# Mutating a minibinder against a bacterial regulatory protein

The target is a regulatory protein from Gammaproteobacteria, or possibly one domain of it: MNPVEFAVNAVGGQTAAAKICGKSAVAVWKWVQNGRLPRTEYTGKTKYSKLLAEHSNGRFTEKWLLQAANPDKELV

The starting design is a 78-residue minibinder: SDSIRREARDIARAAEQLIASLGDGYTEEEVEKLLRETVRDVVEDMRDDGDSPEDVREMARLLEAKFRRYMERLRRQR

Modelled complex:
Amino acid sequence: MNPVEFAVNAVGGQTAAAKICGKSAVAVWKWVQNGRLPRTEYTGKTKYSKLLAEHSNGRFTEKWLLQAANPDKELV
Amino acid sequence: SDSIRREARDIARAAEQLIASLGDGYTEEEVEKLLRETVRDVVEDMRDDGDSPEDVREMARLLEAKFRRYMERLRRQR
Repeated sequence: MNPVEFAVNAVGGQTAAAKICGKSAVAVWKWVQNGRLPRTEYTGKTKYSKLLAEHSNGRFTEKWLLQAANPDKELV
Repeated sequence: SDSIRREARDIARAAEQLIASLGDGYTEEEVEKLLRETVRDVVEDMRDDGDSPEDVREMARLLEAKFRRYMERLRRQR
């Protein structure tokens, strides 16, 4: 299970995550498929990781998700 | 290209499955809005990732065509 899939499941699934982030459910599906968040999360333009962490009931932090789902990070 | 066509097929399938999972009670207008938002989000994400304008246009064209056909299928089921 990649870190994006974990985060999306923790907040209640793709539709719930989409509502939280103000995105279409299919856009969230694409993040899960890729195992990565958009680069805009790392420039500060968007705050999806913060919103997801706030709705996760403490199951993960914004910092953890940003580090785990970085599009420029090699997955081991 | 084959990879854009393959991805467009997968995206359209995911959107159709999502709409089907919502059950009865959603209007044609609500479905059209969801599909329109899907195309916008995919296109925006591709641009943010640095995909070529040609690939972005091809993706949008393919998705719009697939969603138009899907809407026509839904209308026939009435």

All structures and mutation effects here come from computational prediction, not measurement.

The binder meets the target with two helices. On helix 1, E7 forms a salt bridge with target K30, while I11, A14 and L18 rest against target K30, W29 and A25, respectively. On helix 2, T38 lies against target V26 and D48 against target T40. Binder D41 and D45 both form salt bridges with target K23, and D41 also touches target A27 and hydrogen-bonds to target S24. Each mutant is compared with the parent sequence, meaning the best design so far.

1. The first mutation is D45->E, on helix 2: predicted binding improves. The salt bridge to target K23 gives way to a hydrogen bond with target W31. Glutamate keeps the negative charge but is one carbon longer, which probably lets it reach the tryptophan. E45 joins the parent sequence.

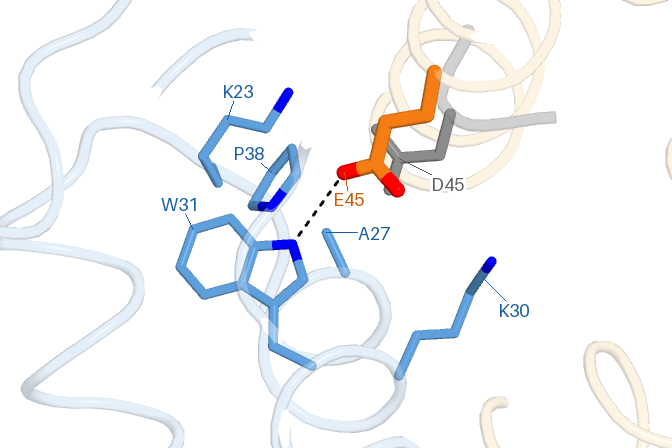
D45->E, with the old side chain in gray, the new one in orange and target K23, A27, K30, W31 and P38 in blue. These views use one predicted model apiece and draw its polar contacts as dashes; a bond that most other predictions lack is treated as absent in the text.

2. The D49->A mutant is expected to lose much of its affinity. D49, on helix 2, only grazes target R39, yet with alanine the binder cannot be placed reliably. The acid may supply an attraction to the arginine that needs little direct contact.

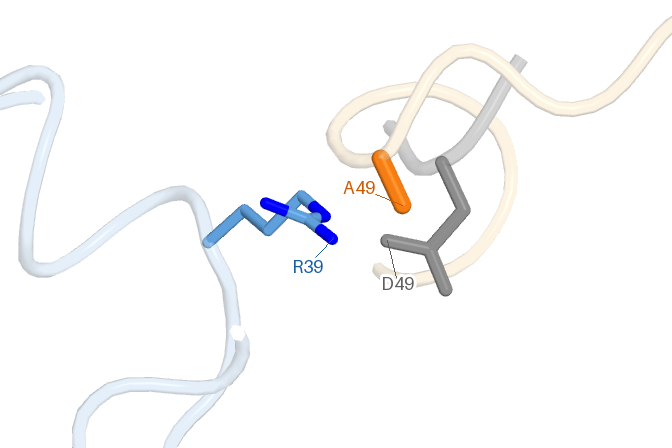
D49->A beside target R39.

3. With L18->Q in place, the binder roughly matches the parent sequence in predicted binding. Glutamine lies against target A25 just as leucine does, suggesting that this helix 1 site tolerates a polar side chain. The parent sequence keeps L18.

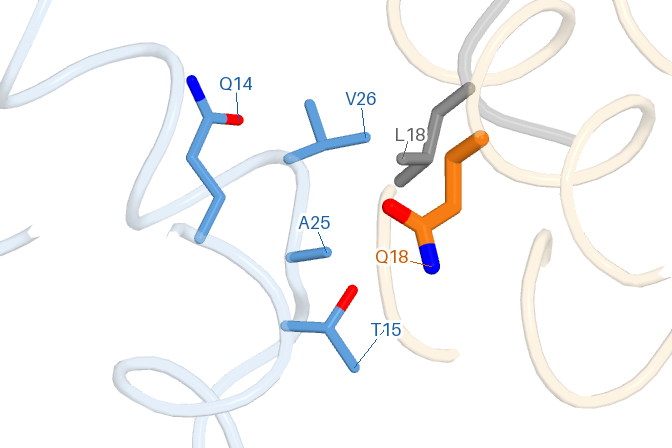
L18->Q near target Q14, T15, A25 and V26.

4. Introducing D49->Q loosens the binder's modelled grip. The light touch on target R39 gives way to an uncertain binding arrangement. Glutamine is polar but neutral, so polarity alone seems unable to replace aspartate, and D49 stays.

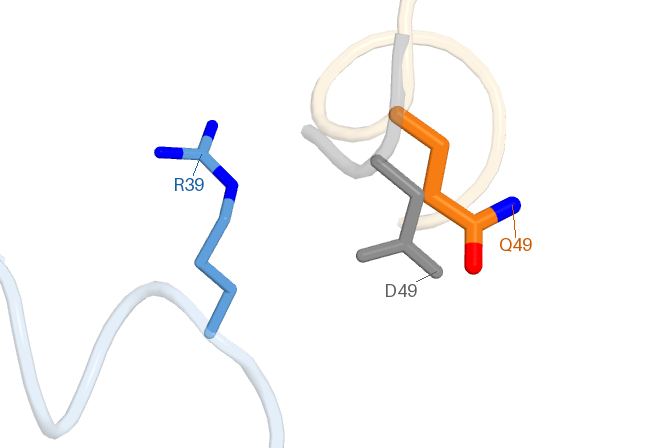
D49->Q beside target R39.

5. Next comes D49->F: predicted binding worsens sharply. A bulky ring replaces the acid near target R39, and no dependable complex emerges. Small, polar and aromatic replacements all fare poorly, which points to the lost charge as a shared cause.

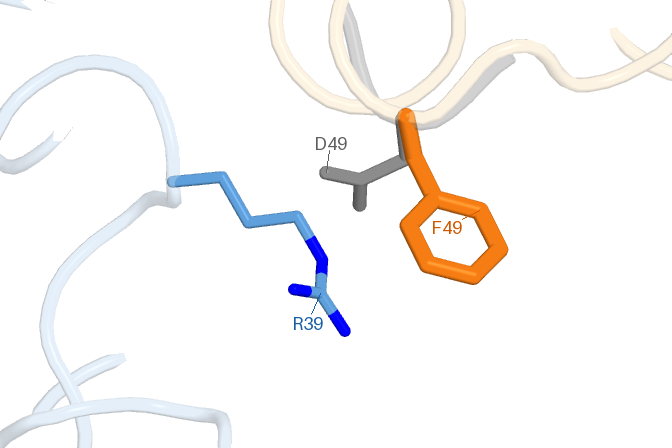
D49->F near target R39, with the mutant overlaid on the earlier design's pose.

6. The E44->K mutant is predicted to bind far more weakly. In the parent sequence, E44 on helix 2 forms a salt bridge with target K23. Lysine would put like charges together, a plausible reason why the mutant finds no convincing position. E44 stays.

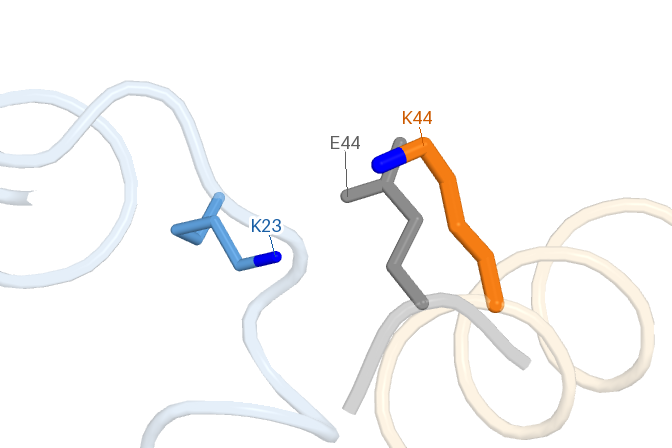
E44->K beside target K23.

7. With A14->G, the binder is expected to underperform the parent sequence. Losing the methyl group leaves this helix 1 position scarcely in contact with target W29. Binder A15 and L18 gain contact with target V26, but E45 loses its hydrogen bond to target W31, suggesting that the binder shifts. Glycine also tends to destabilize helices. A14 is retained.

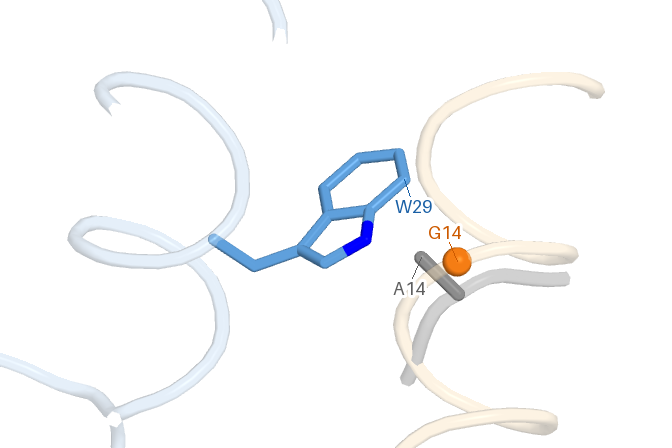
A14->G beside target W29.

8. Grafting L18->M and E45->D onto the parent sequence weakens its predicted hold. Methionine keeps leucine's contact with target A25 and also reaches target V26 and W29. Aspartate gives up the hydrogen bond to target W31 and only brushes target K23. That loss may outweigh the added packing, though this pair cannot separate the effects. Neither is kept.

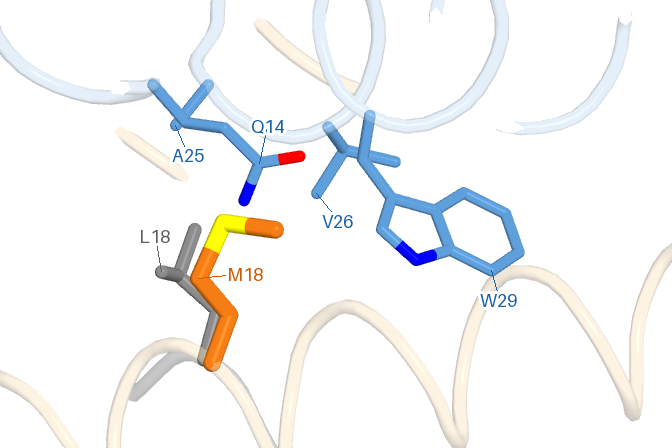
L18->M among target Q14, A25, V26 and W29.

9. The mutation here is L18->H: computed binding improves. Histidine sits against target A25, as leucine does, so the contacts do not explain the gain. H18 enters the parent sequence.

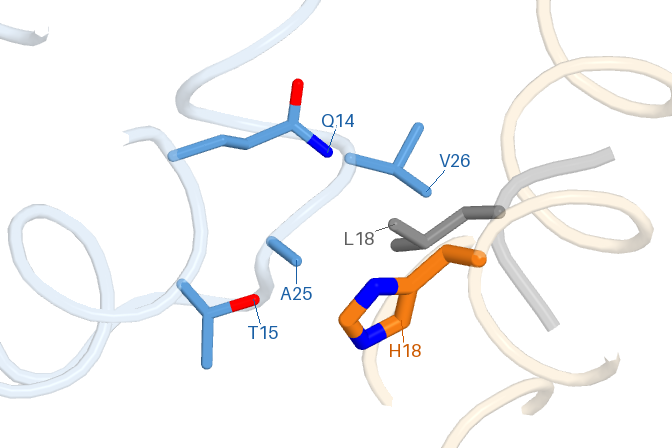
L18->H near target Q14, T15, A25 and V26.

10. The mutant carrying A15->V and H18->Y is expected to suffer a large loss of affinity. In the parent sequence, A15 skims target V26 and H18 rests on target A25; the mutant has no trustworthy placement. Both replacements are larger and may crowd helix 1 against the target, but neither can be blamed alone. Both are dropped.

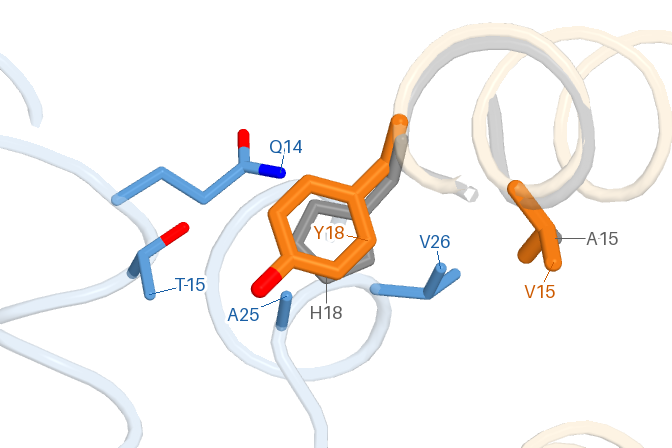
A15->V and H18->Y near target Q14, T15, A25 and V26, overlaid on the earlier design's pose.

11. With E45->D alone, the binder falls below the parent sequence in predicted affinity. Aspartate restores the salt bridge to target K23 but forfeits glutamate's hydrogen bond to target W31 and its packing against target P38. The charge is unchanged, so reach appears to matter. E45 stays.

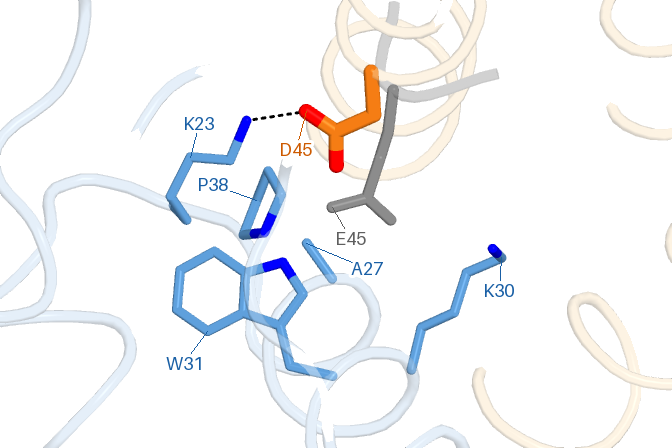
E45->D among target K23, A27, K30, W31 and P38.

12. Adding D10->Q and E37->K tightens the modelled grip. Position 10, on helix 1, makes only glancing contact with target W29 before and after. On helix 2, E37 hardly reaches target S24, whereas lysine lies along target K23 and S24 and hydrogen-bonds to the backbone of target G22. Loops often expose carbonyl oxygens that suit a lysine's amino group. This is a plausible source of the gain, but neither mutation is tested alone. Both are carried forward.

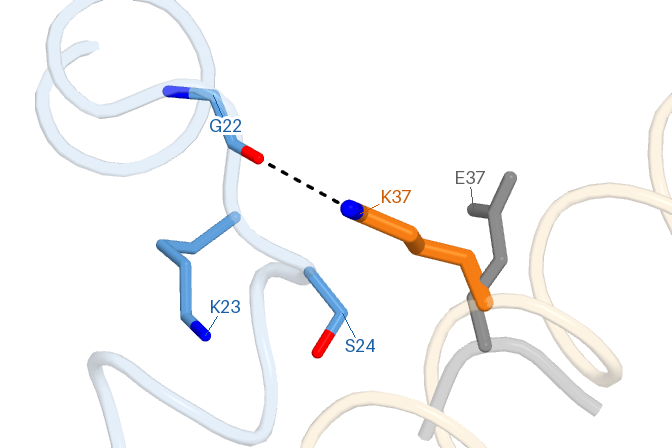
E37->K beside target G22, K23 and S24.

13. Consider K37->F together with E45->K: predicted binding worsens greatly, and the binder's position becomes uncertain. Phenylalanine's side chain cannot reproduce the hydrogen bond to target G22. The other mutation replaces the partner of target W31 with a positive charge near target lysines. Either could be responsible, and neither is kept.

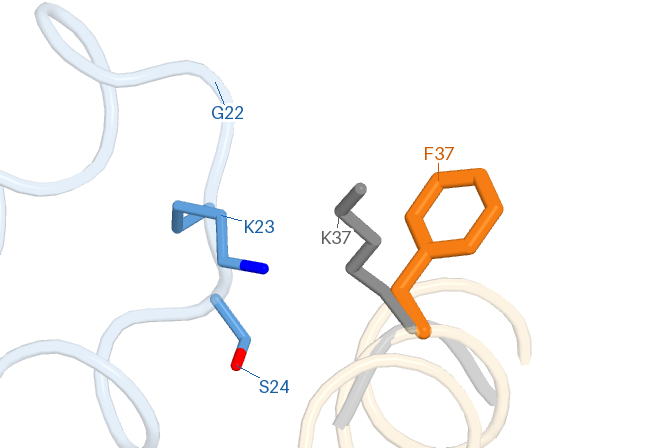
K37->F near target G22, K23 and S24, overlaid on the earlier design's pose.

14. The R36->A mutant is expected to keep about the same affinity. Neither side chain at this helix 2 position makes lasting contact with the target, consistent with the neutral result. The parent sequence retains R36.

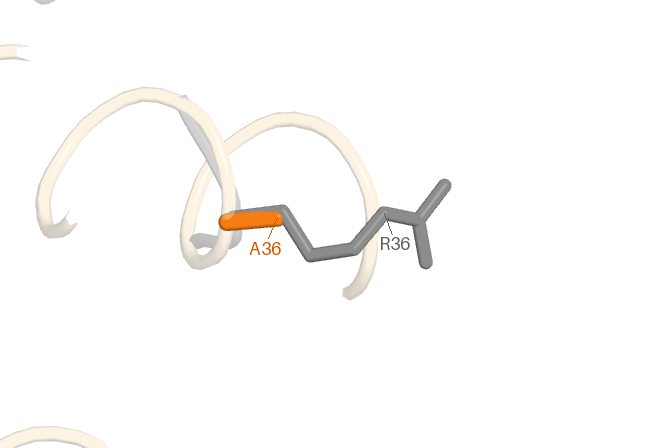
R36->A, with no target residue close enough to draw.

15. With E45->Y in place, the binder is predicted to fall far short of the parent sequence. Glutamate hydrogen-bonds to target W31, while the tyrosine mutant yields no reliable complex. Tyrosine can form hydrogen bonds too, but its bulk and lack of charge probably suit this site poorly. E45 remains.

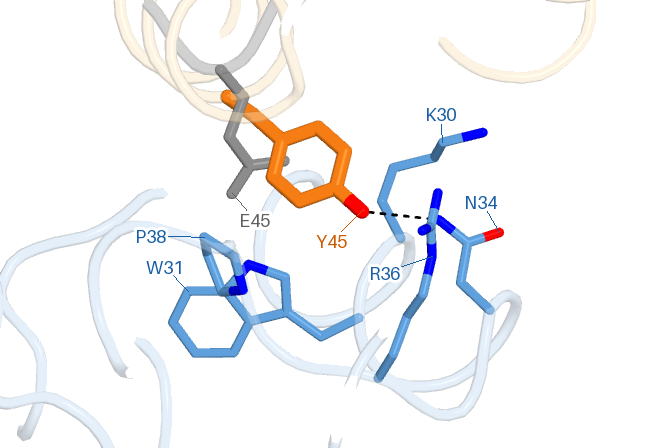
E45->Y among target K30, W31, N34, R36 and P38.

16. Grafting I11->L onto the parent sequence improves its computed grip. This helix 1 side chain moves from target K30 to target V26 and W29. Leucine is the same size as isoleucine but branches farther from the backbone, which may fit that hydrophobic patch better. L11 is adopted.

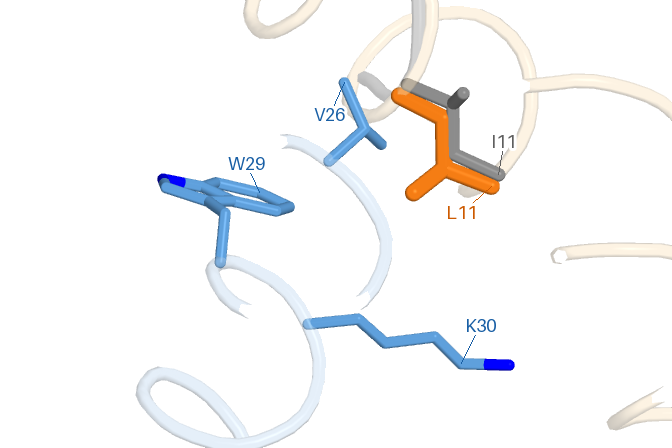
I11->L near target V26, W29 and K30.

17. Now take V42->I, on helix 2: predicted binding improves. Valine has no persistent target contact, while isoleucine just reaches target A27 and K30, and binder D41 loses its packing against target A27. The extra carbon may fill a small gap, though such faint contacts explain little. I42 is kept.

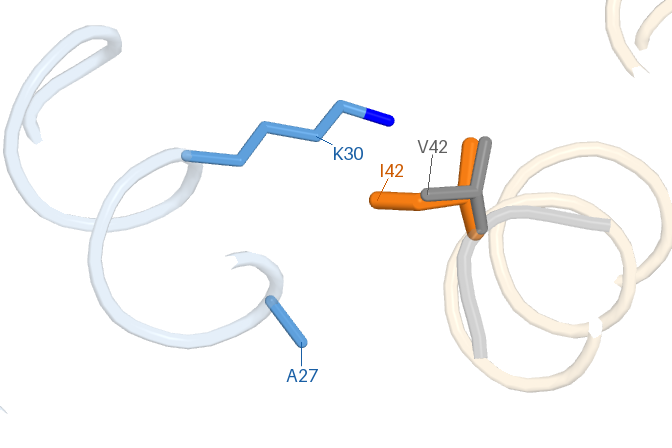
V42->I near target A27 and K30.

The best design overall is this sequence: SDSIRREARQLARAAEQHIASLGDGYTEEEVEKLLRKTVRDIVEEMRDDGDSPEDVREMARLLEAKFRRYMERLRRQR

It carries D10->Q, I11->L, L18->H, E37->K, V42->I and D45->E. Its predicted binding is far better than that of the starting design, and its interface is modelled with confidence.

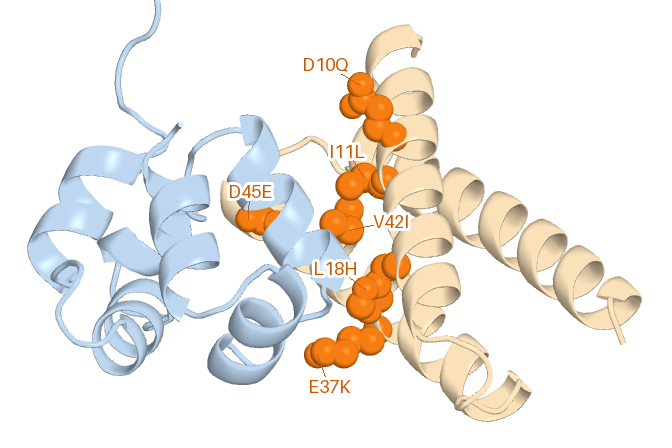
The whole final complex, with the target in pale blue, the binder in pale orange and the side chains that differ from the start as orange spheres.

Against this target, the predictions favor a run of acidic residues on binder helix 2. D41 and E44 pair with target K23, and D41 also hydrogen-bonds to target S24. D48 rests on target T40 and pairs with target K45. Position 45 does best as glutamate, long enough to reach target W31 and P38, and position 49 as aspartate, near target R39. The same helix offers T38 to target V26 and prefers isoleucine to valine at 42. K37, favored in combination with Q10, engages the target loop from G22 to S24.

On helix 1, the predictions favor compact nonpolar packing, with L11 against target V26 and W29 and A14 against target W29. E7 pairs with target K30, and histidine is the best residue tried at 18, beside target T15 and A25. They argue against removing or reversing the negative charges at binder positions 44, 45 and 49, shortening E45, placing glycine at 14, or combining valine at 15 with tyrosine at 18.